# A nanobody against a MoaD/ThiS family protein

How does a binder cover exposed aromatic rings when acidic side chains lie right beside them? Rings favor being buried, while carboxylates need water or a polar partner. This is the problem posed by our site on a bacterial MoaD/ThiS family protein. Every structure here is computed, and every verdict on binding is a prediction from the modeled interface, not a measurement.

The target: MLTVRLTPHLKRFFPVPDEVQVDATTLPEMVQRLDDLWPGLGFYVVDERGALRENVAIWVDGTRLLDRSRFGEPVRDGAVVHVMQALSGG

The starting nanobody: QVQLQESGGGLVQAGGSLRLSCAASGTIISTNVVGWYRQAPGKERELVAGIFPNGNALYADSVKGRFTISRDNAKNTVYLQMNSLKPEDTAVYYCAVFRRRSGTGYSFNVYWGQGTQVTVSS

The two are predicted to dock like this:
């Protein structure tokens, strides 16, 4: 069970709460659960190849996921995951 | 099997308008994310606009205020209205459907149309 905290920027597109509990053991499973709740949200997080989008940052228990090849690795039960979206000004 | 047919491209003067269509068969567009992408010569294919199942839309910064994505669920068709066209909008435009697969972990198949050429002359 993961605690997922979602950036308010997502509220422009989906009626998401600030925080949600999801039953997942990896970040791709977490994205699947989020997309099940809000269809299309997964597209916001991963690109057309299934890779984490460059403008999306993920933090697991306070540590930013810097190596995007590790996106599919297991995440500990009870982890807190932050999904952030940085938009360019303009 | 999913098939996508783009239409509506062509040659247009700067400041003009075009409306692209993407007719789909083998899938229901209203339950999927549908996107318009474009690829100019020598550049990577880029997302231009997307429409979510809930009807909300997202746009690349370069086209905001000029392009509008929409869909007609009865015709299973997605549109891209392109206004105030600029020479830098010249590209092949592709529609794409992102169809979720069942299973554990997030995954989908991406289906592409063949593309339609848009050429904007100055």
């Amino acid at each position: 069970m993961l605690t997922v905290r979602l950036t308010p920027h997502l509220k422009r597109f989906f009626p998401v709460p600030d925080e949600v509990q999801v039953d997942a053991t990896t970040l791709p499973e977490m994205v699947q659960r989020l997309d099940d709740l809000w269809p299309g949200l997964g597209f916001y997080v991963v690109d057309e190849r299934g890779a984490l989008r460059e403008n999306v940052a993920i933090w697991v228990d306070g540590t930013r996921l810097l190596d995007r090849s590790r996106f599919g690795e297991p995440v500990r039960d009870g982890a807190v995951v932050h999904v952030m979206q940085a938009l360019s000004g303009g | 099997q999913v098939q996508l047919q783009e239409s509506g491209g062509g040659l247009v003067q700067a400041g003009g308008s075009l409306r692209l269509s993407c007719a789909a068969s083998g899938t229901i567009i209203s339950t999927n994310v549908v996107g318009w992408y474009r690829q100019a010569p020598g550049k990577e294919r880029e997302l231009v606009a997307g429409i979510f199942p809930n009807g909300n839309a997202l746009y690349a910064d370069s086209v905001k205020g000029r392009f509008t994505i929409s869909r007609d669920n009865a015709k299973n068709t997605v549109y891209l209205q392109m206004n105030s066209l600029k020479p830098e909008d010249t590209a092949v435009y592709y529609c794409a459907v992102f169809r979720r697969r069942s299973g554990t972990g997030y995954s989908f198949n991406v289906y592409w149309g063949q593309g339609t050429q848009v050429t904007v002359s100055s």

Numbering runs sequentially along each chain, without an antibody scheme. All mutations are in the binder, and each variant is compared with the working design, the best one so far.

At the start, the binder's CDR2 meets target F13 and F14, while residues from all three CDRs and the framework surround target F43. CDR3 also runs along the target helix bearing Q32, D35 and D36 and reaches the loop bearing E48.

## CDR2 and the base of CDR3

Q: What happens with F52Y+G105F, in CDR2 and CDR3?

A: Predicted affinity decreases sharply. Binder F52 sits among target F13, F14, G40 and F43, and binder G105 hydrogen-bonds through its backbone to target Q32. The variant has no reliable placement. A buried hydroxyl or a ring in place of glycine could each be responsible.

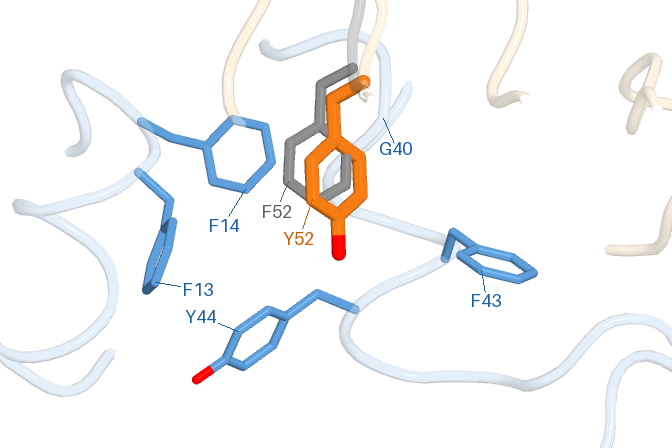
F52Y beside target F13, F14, G40 and F43, with the old side chain gray, the new one orange and target residues blue, as in all close-ups. Here and below, any dashes link polar atoms that lie close in one sampled model; a bond that most other predictions lack is treated as absent in the text.

Q: How does F98P fare, near the base of CDR3?

A: It brings a large decrease in predicted affinity. Binder F98 rests against target F43 and E48, and with proline the model cannot settle on a complex. Proline removes both the aromatic ring and a backbone NH, so it may disturb the loop as well as the contact.

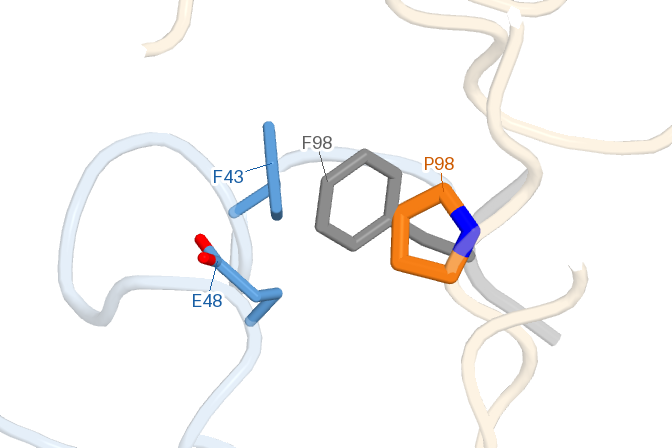
F98P with target F43 and E48.

Q: What about a small polar residue, F52S?

A: Predicted affinity decreases steeply, and no dependable pose emerges. Serine is probably too small and polar to replace a ring lying among the target's phenylalanines.

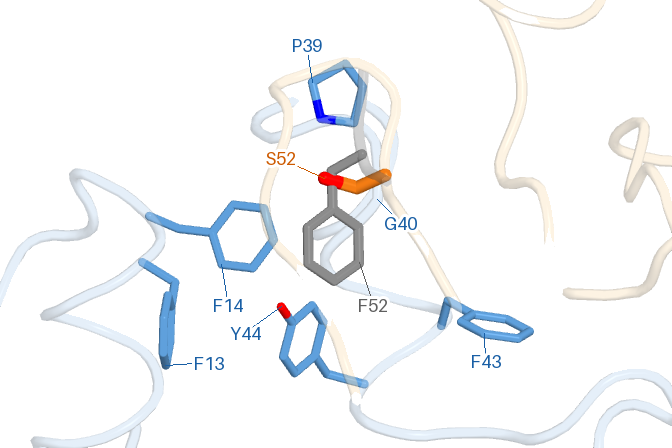
F52S with target F13, F14, G40 and F43.

Q: And an aliphatic side chain, F98L?

A: Predicted affinity decreases. Leucine still touches target F43 and E48, but binder V33 loses target G40, and binder F52 and L58 both lose target F13. Exchanging a flat ring for a branched chain may shift how the whole binder sits.

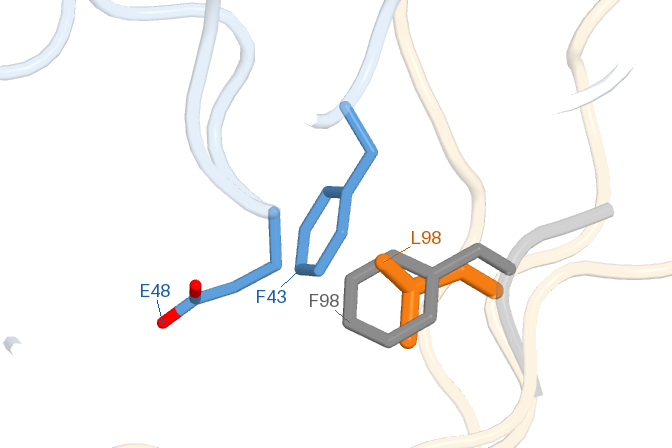
F98L with target F43 and E48.

Q: What follows from F52Y+L58S, both in CDR2?

A: The decrease in predicted affinity is large. Both original residues touch target F13, and the variant cannot be placed with confidence. Making both more polar plausibly leaves that ring poorly covered, though tyrosine's own share is unknown.

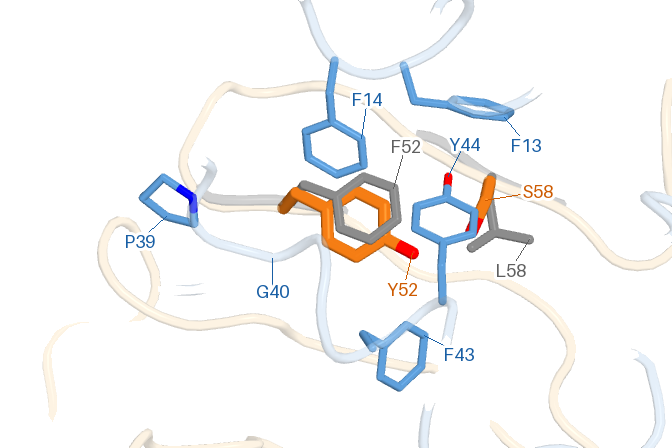
F52Y+L58S with target F13, F14 and F43.

Q: Staying in CDR2, what does F52K+N56W do?

A: Predicted affinity decreases greatly, with no trustworthy complex. Binder N56 normally touches target F13 and hydrogen-bonds to its backbone. Tryptophan replaces that compact amide with bulk, while lysine brings charge to the greasy site at binder 52. Either could be costly.

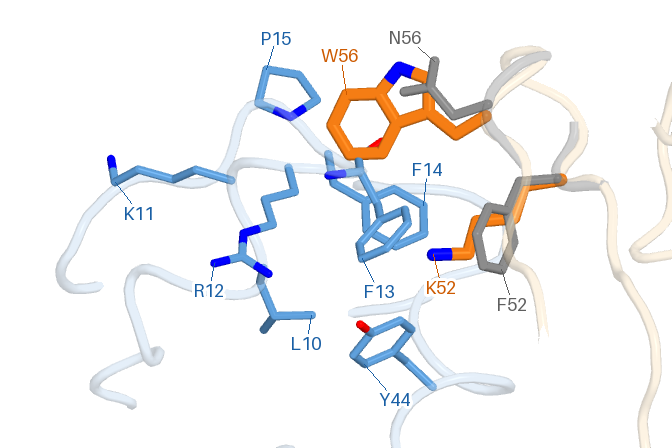
F52K+N56W laid onto the earlier design's pose, near target R12, F13 and F14.

Q: How does an acid behave in F98E?

A: Predicted affinity decreases sharply, and the binder's position becomes uncertain. The ring that met target F43 is gone, and a carboxylate in its place would probably repel target E48.

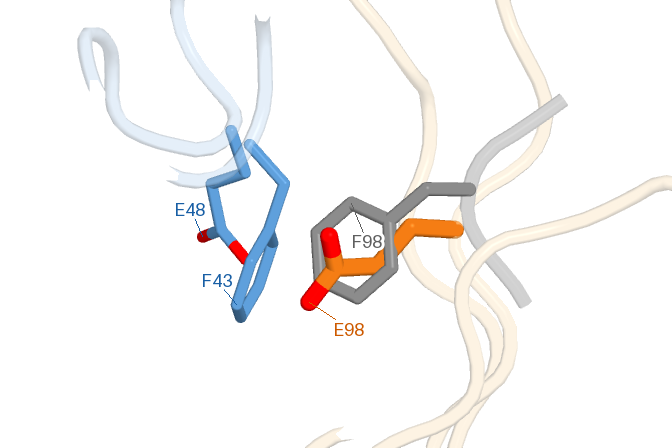
F98E with target F43 and E48.

## Along CDR3 and the flank of CDR2

Q: What comes of N56G+Y106F, one mutation in each loop?

A: Predicted affinity is essentially unchanged, so the starting sequence remains the working design. Binder G56 has no lasting contact, giving up the hydrogen bond to target F13. Binder F106 keeps tyrosine's contacts with target V31, Q32, D35, G42 and V46 but loses P28, and binder V33 leaves target G40. Either these losses matter little or the two mutations offset each other.

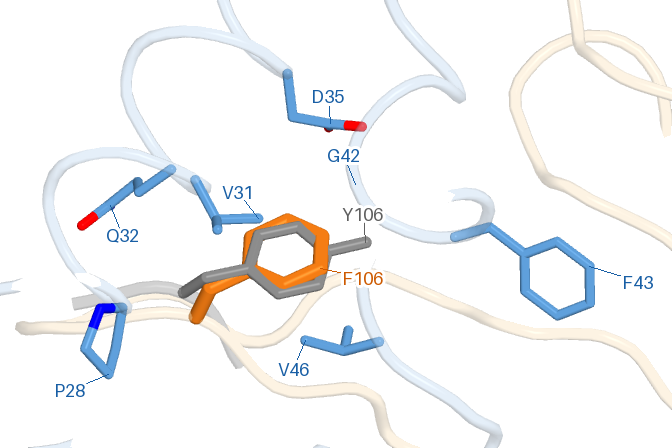
Y106F with target P28, V31, Q32, D35 and V46.

Q: What is the effect of R100N in CDR3?

A: Predicted affinity decreases heavily. Binder R100 forms salt bridges with target D35 and D36, and the variant yields no credible pose. Asparagine is short and neutral, so it likely lacks both the reach and the charge for this acidic pair.

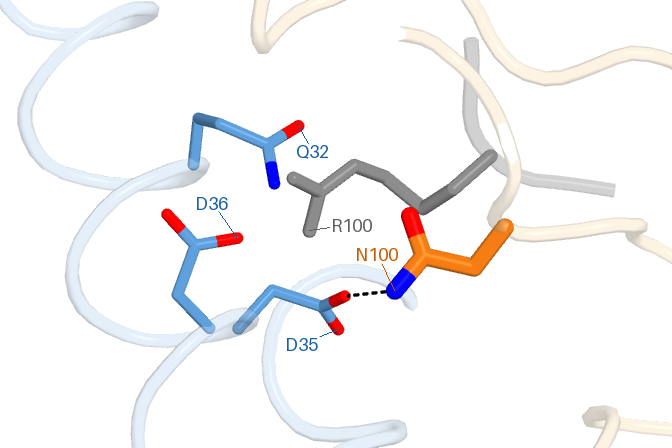
R100N with target Q32, D35 and D36.

Q: And A57W, in CDR2?

A: We see a large decrease in predicted affinity. Binder A57 only grazes target F13, and with tryptophan the complex is no longer modeled reliably. The bulky ring may crowd the interface or distort CDR2, but so faint a contact does not explain the result.

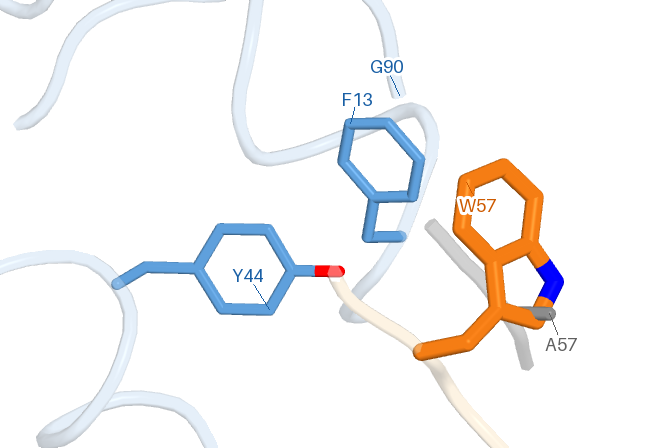
A57W with target F13, Y44 and G90.

Q: What does F98H+Y106F do within CDR3?

A: Predicted affinity increases, and this becomes the working design. Binder H98 keeps target F43 but lets go of E48. Binder F106 holds the backbone hydrogen bond to target P28 and the contacts with V31, Q32, D35, G42 and V46. Binder F108 gains target D47 and a backbone hydrogen bond with E48, while binder L47 and F52 lose target F43.

Histidine is flat like phenylalanine but more polar, which may suit the border between a ring and an acid. Neither mutation is tested alone, so the credit belongs to the pair.

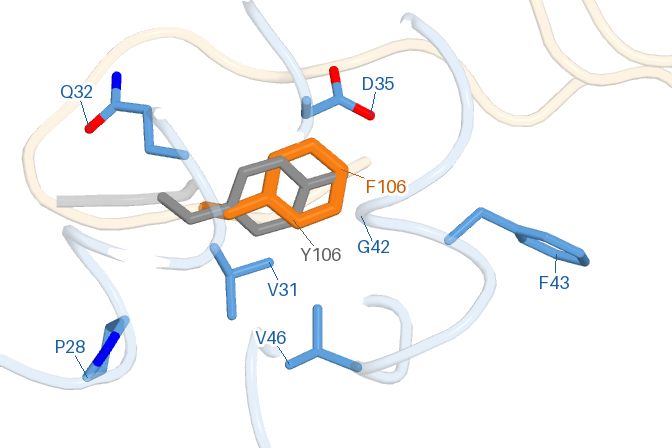
Y106F with target P28, V31, Q32, D35 and V46.

Q: What does adding a hydroxyl with F108Y do in CDR3?

A: Predicted affinity increases, and Y108 joins the working design. The ring still meets target F43 and E48, giving up D47 and the backbone bond with E48, and the side chain now hydrogen-bonds to the backbone of target F43. Binder L47 and F52 regain target F43, and binder Y37 contacts target E48. The hydroxyl probably helps because it finds a partner while the ring stays in place.

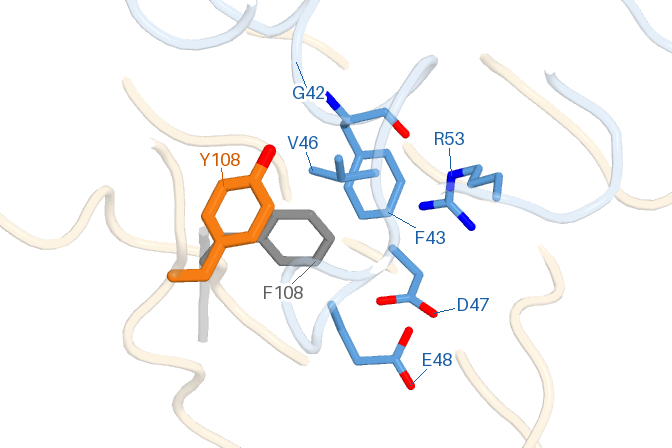
F108Y with target F43, D47 and E48.

Q: How does P53D+R100K fare, across CDR2 and CDR3?

A: Predicted affinity decreases sharply, and no convincing pose remains. Aspartate replaces the binder proline that touches target P39, adding charge and loosening the backbone. Lysine stays positive but lacks arginine's broad head for bridging target D35 and D36. We cannot separate the two effects.

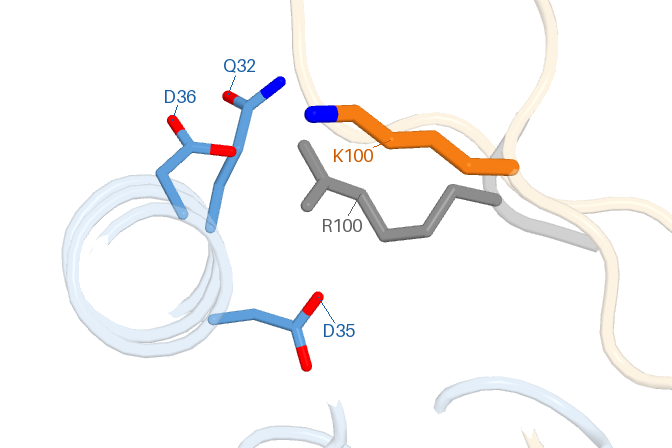
R100K laid onto the earlier design's pose, with target Q32, D35 and D36.

## Around target F13 and F43

Q: What happens with a long cation, F52R?

A: The result is a steep decrease in predicted affinity. The binder adopts a different pose, in which arginine hydrogen-bonds to the backbone of target K11 and F14. These bonds apparently do not make up for the ring's lost hydrophobic contacts.

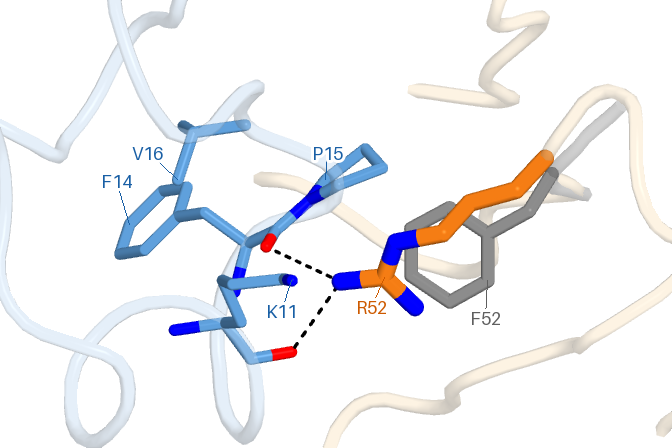
F52R with the old binder laid onto the new pose, near target K11, F14 and P15.

Q: What about smaller side chains in CDR3, H98S+T104G?

A: Predicted affinity decreases. In the working design binder H98 touches target F43 and E48, whereas serine reaches only F43. Glycine gives up binder T104's contact with target E29, and binder G103 loses its backbone hydrogen bond to target Q32. Thinner packing, a floppier loop or both may be the cause.

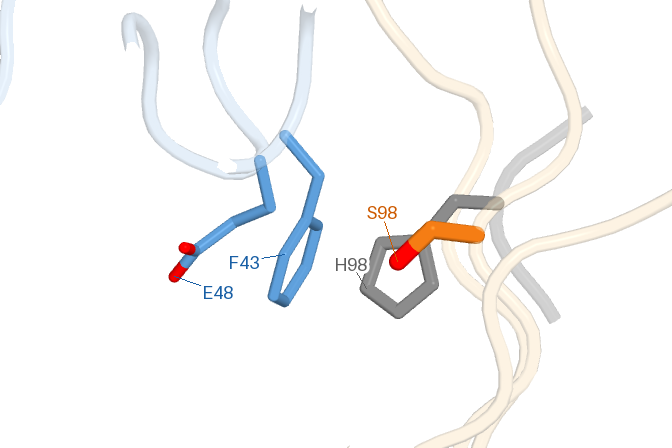
H98S with target F43 and E48.

Q: What does one extra carbon do in CDR1, with V33L?

A: Predicted affinity decreases greatly. Leucine keeps valine's contact with target F43 but not G40, and binder F52 and L58 both come away from target F13. The longer side chain may act as a wedge, holding CDR2 off the target.

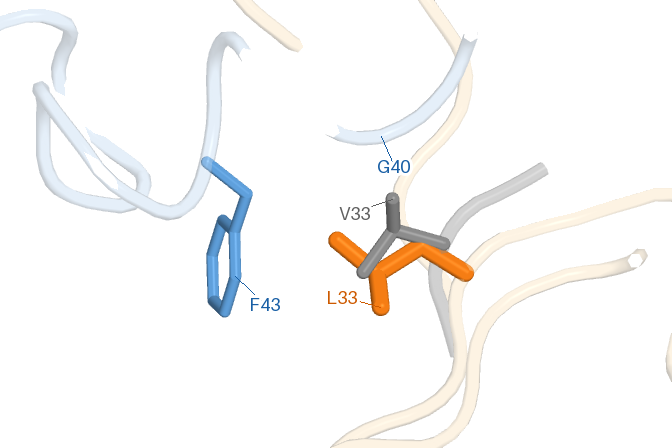
V33L with target G40 and F43.

Q: And a larger ring, F52W?

A: Predicted affinity decreases by a wide margin. Tryptophan retains target F14, G40 and F43, adds Y44 and hydrogen-bonds to the backbone of G40, while binder F106 gains target P28. Yet position 52 loses target F13. The fit against that ring may matter more than the added contacts.

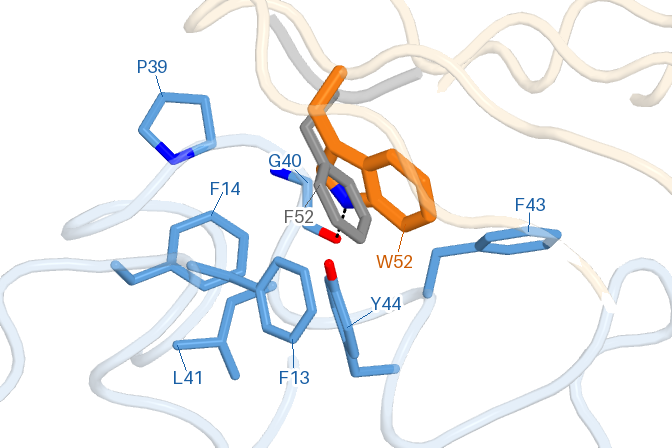
F52W with target F13, F14, G40, F43 and Y44.

Q: How does L58M change things in CDR2?

A: Predicted affinity increases, and M58 is carried forward. Leucine touches only target F13, while methionine reaches both F13 and F43. Its flexible, unbranched chain seems well suited to spanning the rings. Binder V33 loses target G40 here too, which suggests that this contact is dispensable.

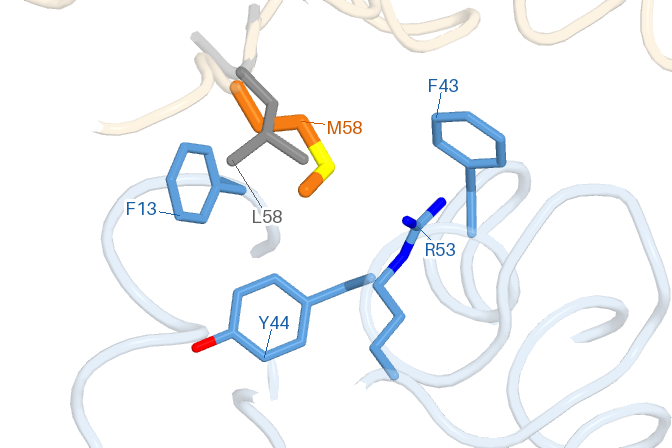
L58M with target F13, F43 and Y44.

Q: What does N32Y do in the binder's CDR1?

A: Predicted affinity stays about level, and the working design keeps N32. Neither side chain makes a lasting contact with the target, which probably explains the indifference, although binder V33 regains target G40.

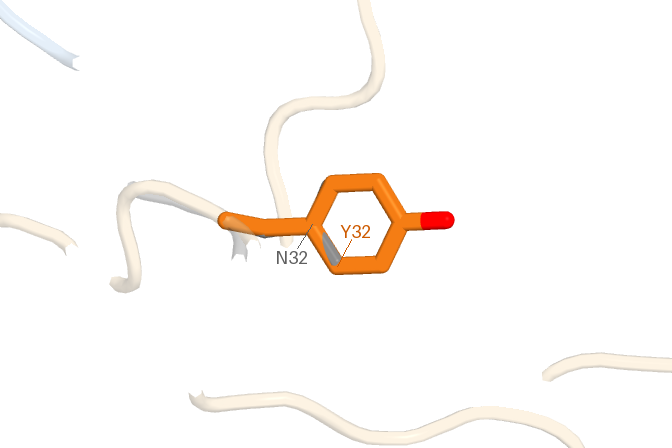
N32Y, with no target residue close enough to be drawn.

## The assembled interface

The best design carries L58M+F98H+Y106F+F108Y. Its predicted affinity is far above that of the start, and its interface is modeled with confidence.

The final nanobody: QVQLQESGGGLVQAGGSLRLSCAASGTIISTNVVGWYRQAPGKERELVAGIFPNGNAMYADSVKGRFTISRDNAKNTVYLQMNSLKPEDTAVYYCAVHRRRSGTGFSYNVYWGQGTQVTVSS

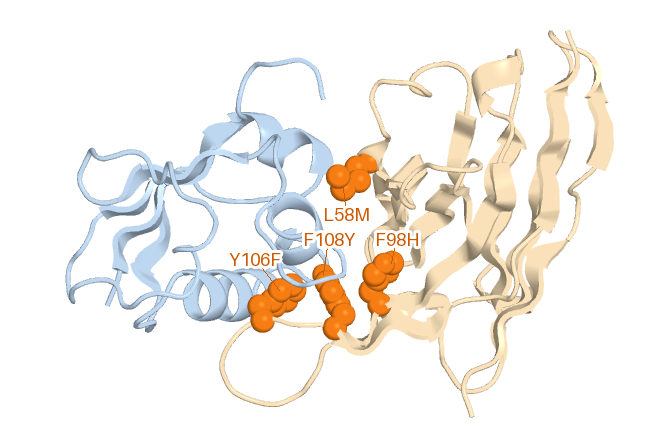
The whole final complex, with the target pale blue, the binder pale orange and side chains that differ from the start as orange spheres.

## What this target wants

The predictions favor close hydrophobic cover for target F13 and F43. On the binder, that means phenylalanine at 52, where every variant with a replacement fares far worse, methionine at 58 and a compact valine at 33.

In CDR3, they favor a flat ring at 98 and another at 106, with histidine and phenylalanine the best pair seen. Tyrosine at 108 supplies a hydrogen bond to the backbone of target F43, and arginine at 100 answers target D35 and D36.

They disfavor charge or a change of size at binder 52, an acid or proline at 98, a short neutral residue at 100, and extra bulk at 33 or 57. Added contacts do not guarantee higher predicted affinity, and the variants that pull binder F52 or its replacement off target F13 all fare worse.